The patch of target this binder covers is mostly loop. The target is a cupin type-2 domain-containing protein, and the site is made of two neighbouring loop stretches, one rich in proline and the other at the end of the sequence shown, with a few strand residues alongside. An 86-residue minibinder lies across it, using its first and third helices. Every structure and every effect on binding here is computed, not measured.

Target: MRFTGYVFASLLLVSPWTLADEHPASVRLESLLKADKSWDGTRYTHYPSGQPELSVVKITLPPHASLPWHQHAAPNAAYVLSGELTVEKKADGKKLTLRKGEVLPEMVGEIHRGHSGAEPVELIVFYAGQADAPLSTAE

Starting binder: QTPLEKEFESLMQQGGLVNKFLLDLKDAKEALKKGKKTGKNPEAFAEFMEYLAQGMTPEEIIAAAKAEREVMQKLEAKVWNKLMSQ

Predicted starting complex, target first:
Amino acid sequence: MRFTGYVFASLLLVSPWTLADEHPASVRLESLLKADKSWDGTRYTHYPSGQPELSVVKITLPPHASLPWHQHAAPNAAYVLSGELTVEKKADGKKLTLRKGEVLPEMVGEIHRGHSGAEPVELIVFYAGQADAPLSTAE
Amino acid sequence: QTPLEKEFESLMQQGGLVNKFLLDLKDAKEALKKGKKTGKNPEAFAEFMEYLAQGMTPEEIIAAAKAEREVMQKLEAKVWNKLMSQ
Repeated sequence: MRFTGYVFASLLLVSPWTLADEHPASVRLESLLKADKSWDGTRYTHYPSGQPELSVVKITLPPHASLPWHQHAAPNAAYVLSGELTVEKKADGKKLTLRKGEVLPEMVGEIHRGHSGAEPVELIVFYAGQADAPLSTAE
Repeated sequence: QTPLEKEFESLMQQGGLVNKFLLDLKDAKEALKKGKKTGKNPEAFAEFMEYLAQGMTPEEIIAAAKAEREVMQKLEAKVWNKLMSQ
């Protein structure tokens, strides 16, 4: 049985807490989305002109699920909290797959839906909406 | 969680199962065409064979499963509209 004093001395001289600083030295900023176009390349034109009403919704998809075909009147963005989301445009079948940590700049005025595969999906969706207007309308 | 949110979750779970069953029946049809004794889902393959024994064609079996999926999608869309209008 041999024990090296180097390994033990290294732990005493260079603490894991000192090398693995859990407190960032400054404010950390990560841009997750900056987009003037939806994921299909269509330019956003305007925000709703009524009374602003922000909404943040958590959507959970079970495995092998598809949200209904739907559209939005307001710009919105979806953060993939967990799982893998595939979005589909009805008009041409164009698809995009997003993974945990990615943000979808969603289409406005175009019919689309999201799919889960073998694993569940969790989404956080921000809507730049207006009062008395629905967040989404199914076809 | 509201009753409407629970209703939507239940419909989406059922819809996922219906969609999975349609995919498994399509696999069963393909497996039979290739002369296999079972598909990726043995239970779905057995159900496919039972429908054939009842006199349905492979195309009729797939069409019935698609029709069930379409019914589920319509129900999901109705609840989605209510949920997203709150």

The binder's first helix faces the target loop running from P62 to H70. Its third helix spans that loop and the target's P134 to E139. Each round edits the best design so far and is compared with it.

## Round 1: W80E

Does predicted binding rise after W80E?

Result: No, it falls sharply. The binder's W80, in the third helix, lies against the target's I59, L67, P68, H70, S136 and A138 and hydrogen-bonds to S136. With glutamate there, the binder cannot be placed reliably. A short, charged side chain is probably a poor substitute for a broad ring bridging both loops.

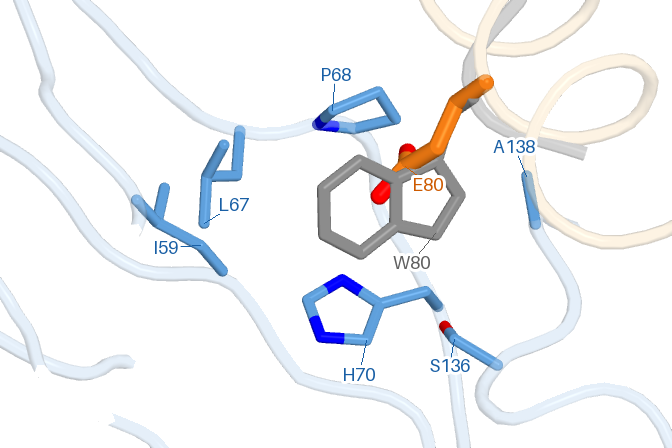
W80E laid onto the earlier pose near the target's L67, P68, H70 and S136, with the old side chain gray, the new one orange and target residues blue. Dashes in these pictures mark polar contacts in a single prediction; the discussion ignores those that don't recur across predictions.

## Round 2: Q13A and N81D

Would Q13A with N81D be likely to compromise the binder's hold?

Result: Yes, the predicted hold loosens. In the first helix, Q13 rests against the target's P62, which alanine hardly reaches. In the third, D81 keeps N81's packing and backbone hydrogen bond with the target's A138. Either the lost packing or the new charge could be responsible.

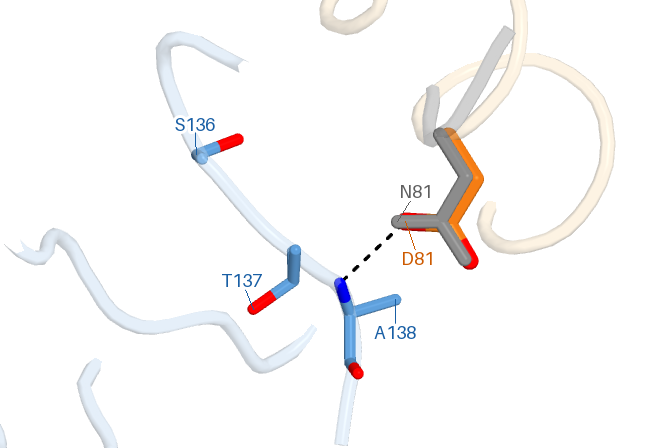
N81D beside the target's S136, T137 and A138.

## Round 3: G16T and W80F

Is the binder predicted to bind better with G16T and W80F?

Result: No, worse. In the first helix, threonine settles against the target's H64 and A65, which glycine only grazes. Phenylalanine at 80 keeps the target's P68, S136 and A138 but gives up I59, L67, H70 and the hydrogen bond. Among other shifts, the binder's M84 loses the target's Y127 and its backbone bond to L135. The smaller ring is a plausible cause, though the edits are not separated.

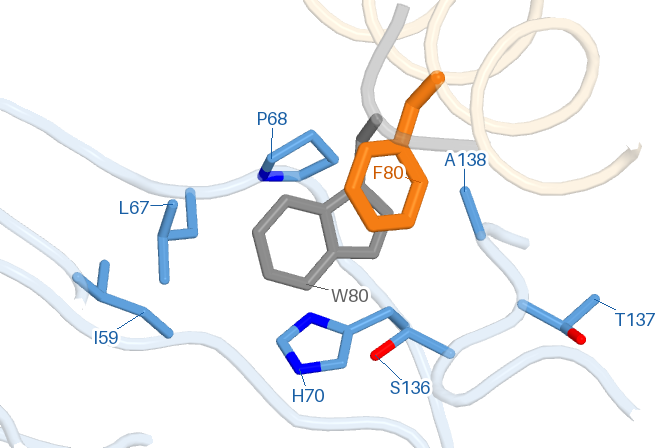
W80F among the target's I59, L67, P68, H70, S136 and A138.

## Round 4: Q13R

Is Q13R expected to enhance or reduce affinity?

Result: It is expected to reduce it. Arginine gives up glutamine's contact with the target's P62 and finds no lasting partner. The binder's F8 and M12 pick up the target's P68, but M12 leaves P62, N19 loses its hydrogen bond to H64, and W80 loses I59. The long, charged side chain seems to unsettle the first helix.

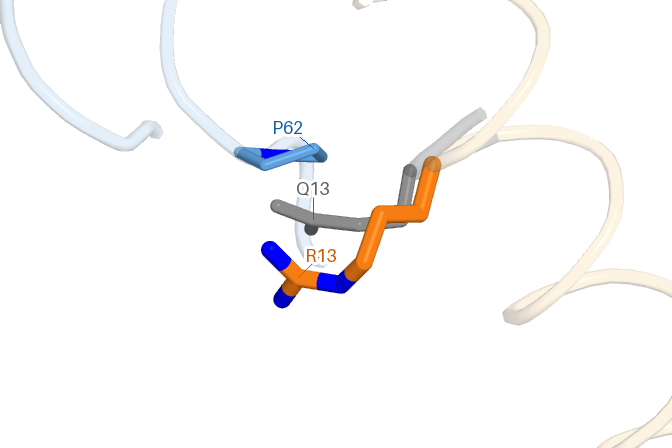
Q13R near the target's P62.

## Round 5: F8M and G16N

How do F8M and G16N alter predicted recognition of the target?

Result: Recognition worsens. Early in the first helix, methionine trades F8's contact with the target's L67 for P68. N16 hydrogen-bonds to the backbone of the target's H64, while the binder's N19 loses its own bond there, K20 comes off H64 and M12 comes off P62. The new bond may simply displace an existing one.

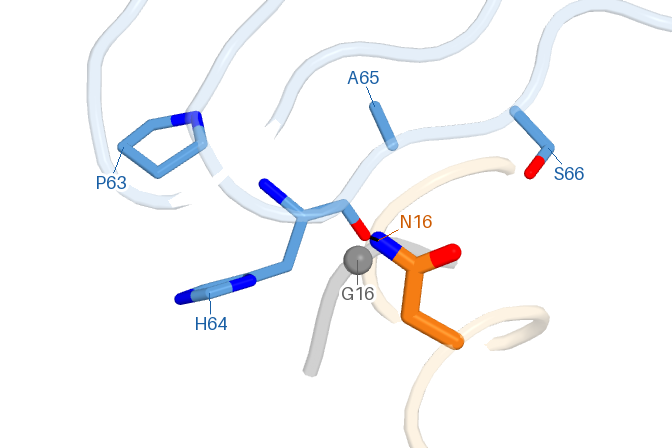
G16N beside the target's P63, H64, A65 and S66.

## Round 6: M84F

Does M84F do anything to predicted binding?

Result: Yes, it weakens it. At the end of the third helix, M84 touches the target's Y127, L135 and S136, and its backbone hydrogen-bonds to that of L135. Phenylalanine keeps all of this except Y127, and the binder also loses contact with the target's P62 and I59. A rigid ring probably cannot follow the path of the flexible methionine.

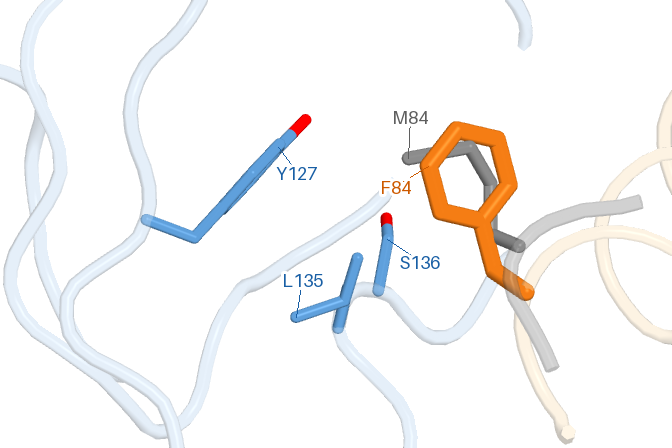
M84F with the target's Y127, L135 and S136.

## Round 7: A77W and S85W

Does predicted binding go up after A77W and S85W?

Result: No, it drops steeply. In the third helix, A77 sits against the target's P68, while S85, in the binder's tail, skims P134. With both tryptophans, no dependable bound arrangement emerges. Crowding is a reasonable guess, but either edit could cause it.

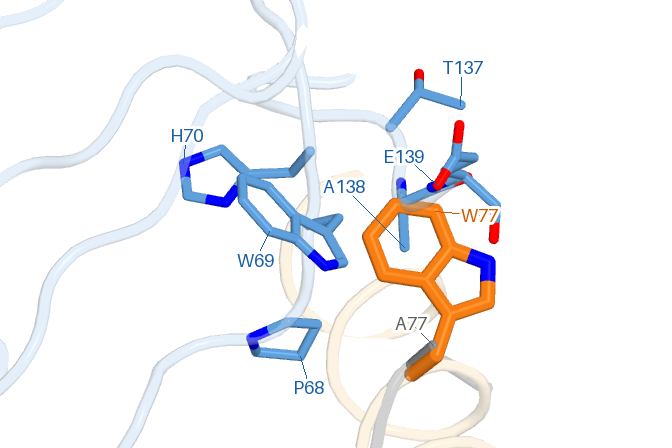
A77W laid onto the earlier pose, near the target's P68, W69, H70 and A138.

## Round 8: F8M and N81A

Are F8M and N81A likely to loosen the binder's grip?

Result: Unlikely; the predicted grip stays about the same. M8 has no stable target contact, and A81 loses N81's hydrogen bond and most of its contact with the target's A138. The binder's W80 also loses packing against H70, S136 and A138. The contacts do not explain why this costs so little, but F8 and N81 both look replaceable. The edits are not kept.

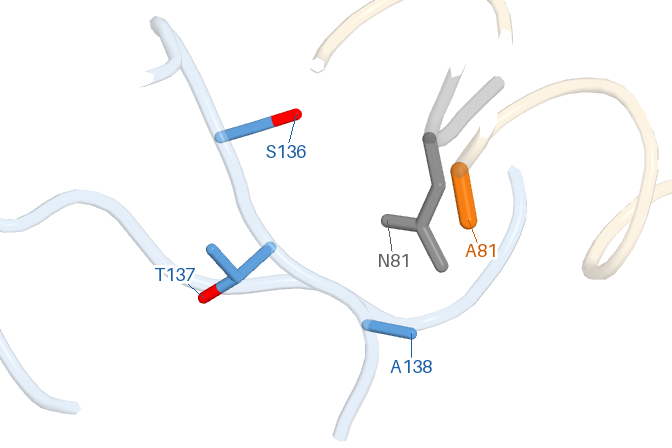
N81A next to the target's S136, T137 and A138.

## Round 9: G16A

Does the modelled binder bind better with G16A?

Result: Yes, better. Glycine only brushes the target's P63, H64 and A65, whereas alanine's methyl group nestles against A65. The gain comes even though the binder's M12 loses P62 and W80 loses I59. Alanine probably fills a small gap, and it also favors a helix more than glycine does. Threonine and asparagine may be too big here, though both came with other edits. G16A is carried forward.

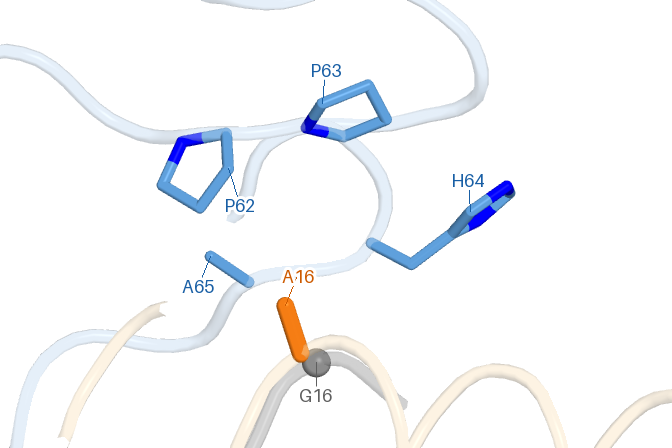
G16A by the target's P62, P63, H64 and A65.

## Round 10: S85D

Should we expect S85D to enhance affinity or reduce it?

Result: The prediction is a reduction. Aspartate in the binder's tail presses against the target's P134, which serine scarcely reaches. Proline offers a carboxylate neither a countercharge nor a hydrogen-bond donor, so the closer contact may cost more than it returns.

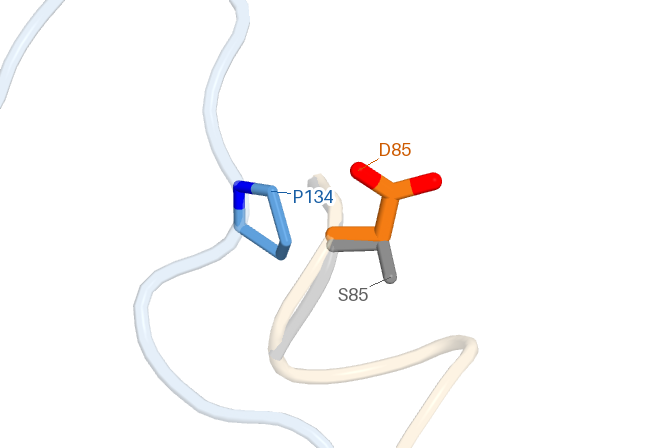
S85D beside the target's P134.

## Round 11: Q73D and W80Q

What do Q73D and W80Q do to the way the binder recognises the target?

Result: Predicted recognition becomes far worse. Beforehand, Q73 in the third helix lightly touches the target's R113, and W80 bridges the two loops. Afterwards, the binder has no trustworthy placement. Round 1 makes the lost tryptophan the likelier cause, although Q73D may contribute.

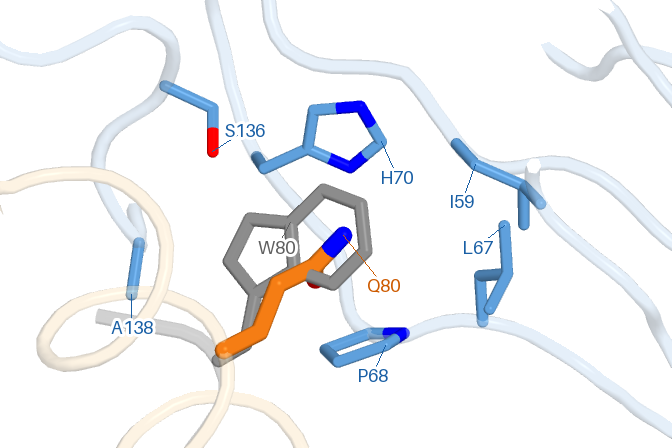
W80Q laid onto the earlier pose, among the target's L67, P68, H70, S136 and A138.

## Round 12: M84L

Does M84L make any difference to modelled binding?

Result: Yes, it weakens it. Like phenylalanine, leucine keeps the backbone hydrogen bond and the packing with the target's L135 and S136, but misses Y127. Being hydrophobic is apparently not enough here: methionine's long, unbranched shape seems to matter.

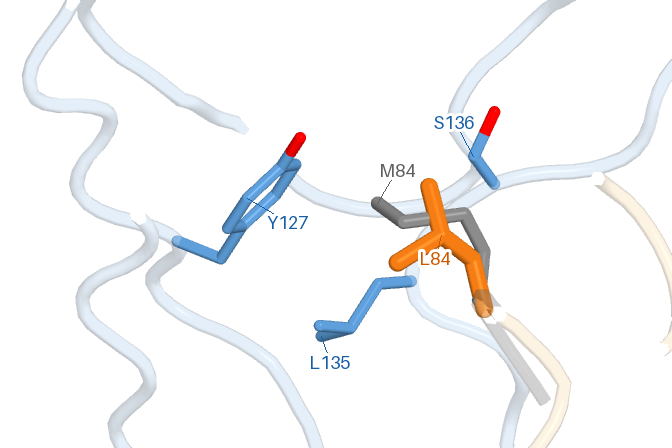
M84L with the target's Y127, L135 and S136.

## Round 13: R69Q and E76Q

Does predicted binding rise after R69Q and E76Q?

Result: Yes, it rises. Both edits remove a charge from the third helix. Position 69 has no consistent target contact before or after, and position 76 only skims the target's S66 and P68 either way. Over in the first helix, F8 gains packing against the target's L67 and P68. The edited residues' own contacts do not explain the improvement, and neither edit can take the credit alone. Both join G16A in the best design so far.

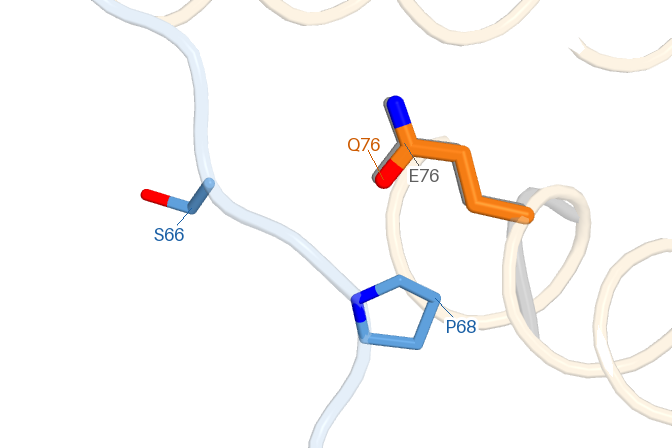
E76Q near the target's S66 and P68.

## Round 14: L23Y and A77P

Would L23Y with A77P be likely to compromise the hold on the target?

Result: Yes, the modelled hold weakens. In the first helix, tyrosine loses L23's faint contact with the target's H64. P77 grazes the target's P68, A138 and E139, as alanine does in this design. The binder's N19 gains packing with H64, but F8 loses L67 and M84 loses Y127. Proline may distort the third helix, though the tyrosine cannot be ruled out.

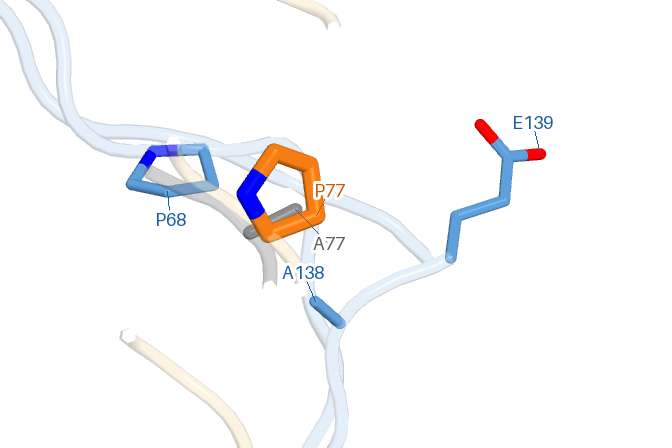
A77P near the target's P68, A138 and E139.

## Round 15: L17E and Q73E

Is the binder predicted to bind better with L17E and Q73E?

Result: No, about the same. Position 17, in the first helix, stays clear of the target. E73 turns a glancing contact with the target's R113 into a salt bridge, with no evident benefit. Neither edit is kept.

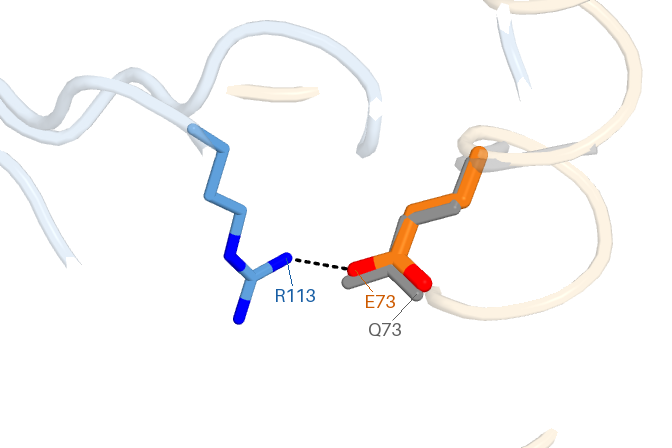
Q73E with the target's R113.

## Round 16: N19H

Is N19H expected to be affinity-enhancing or affinity-reducing?

Result: It is expected to be strongly reducing. In the first helix, N19 hydrogen-bonds to the backbone of the target's H64. Histidine leans against H64 but does not make that bond. The small amide probably has the right length and geometry to pin this loop, and the same bond disappears in the weaker designs of rounds 4 and 5.

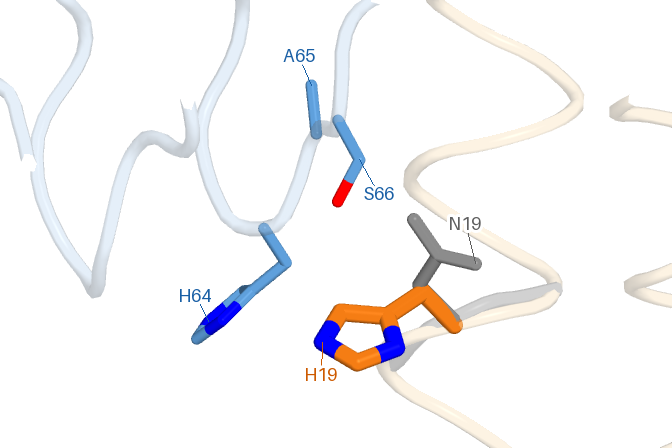
N19H beside the target's H64, A65 and S66.

## Round 17: L17E

How does L17E alone alter predicted recognition?

Result: Recognition is essentially unchanged. Neither leucine nor glutamate holds a contact with the target, which probably explains why such different chemistry is tolerated. L17 stays.

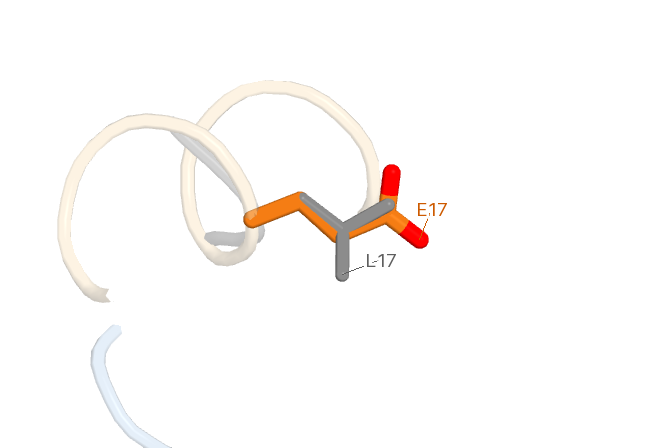
L17E, with no target residue close enough to be drawn.

## Round 18: Q73E

Does Q73E alone do anything to predicted binding?

Result: Not really, it is neutral. The salt bridge with the target's R113 forms again, and the binder's S85 gains contact with P134. The charge pairing may only repay the cost of drawing both side chains away from water. Q73 stays.

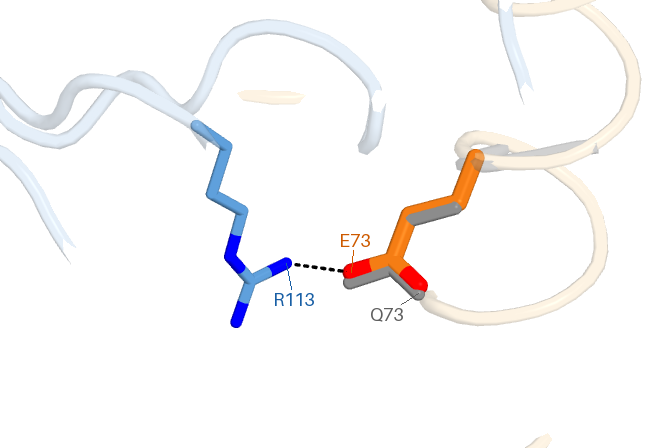
Q73E on its own, with the target's R113.

## What this target wants

The best design overall carries G16A, R69Q and E76Q. It is predicted to bind far better than the start, and its interface is modelled with confidence.

Final binder: QTPLEKEFESLMQQGALVNKFLLDLKDAKEALKKGKKTGKNPEAFAEFMEYLAQGMTPEEIIAAAKAEQEVMQKLQAKVWNKLMSQ

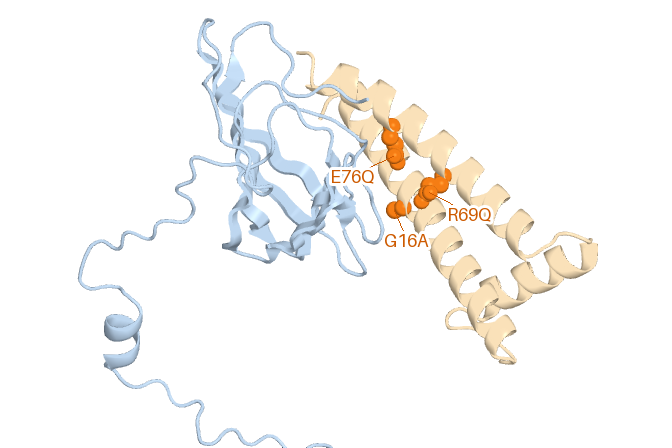
The whole final complex, with the target pale blue, the binder pale orange and the side chains that differ from the start as orange spheres.

On the binder's third helix, the predictions favor tryptophan at 80, spanning both target loops and hydrogen-bonding to S136, and methionine at 84, reaching the target's Y127. On the first helix, they favor asparagine at 19 for its bond to the backbone of the target's H64, alanine at 16 against A65, and keeping glutamine at 13. The binder's F8, M12, K20 and N81 complete the interface, though F8 and N81 can be swapped together at little predicted cost. Glutamines at 69 and 76 are favored as a pair.

The predictions argue against polar replacements for W80, leucine or phenylalanine at 84, histidine at 19, arginine at 13 and aspartate at 85. Tryptophan or proline at 77 is also suspect, although neither is tested alone. Glutamate at 17 or 73 makes little difference, even when it adds a salt bridge. This surface appears to reward close-fitting side chains and a well-placed hydrogen bond to its backbone more than added bulk or charge.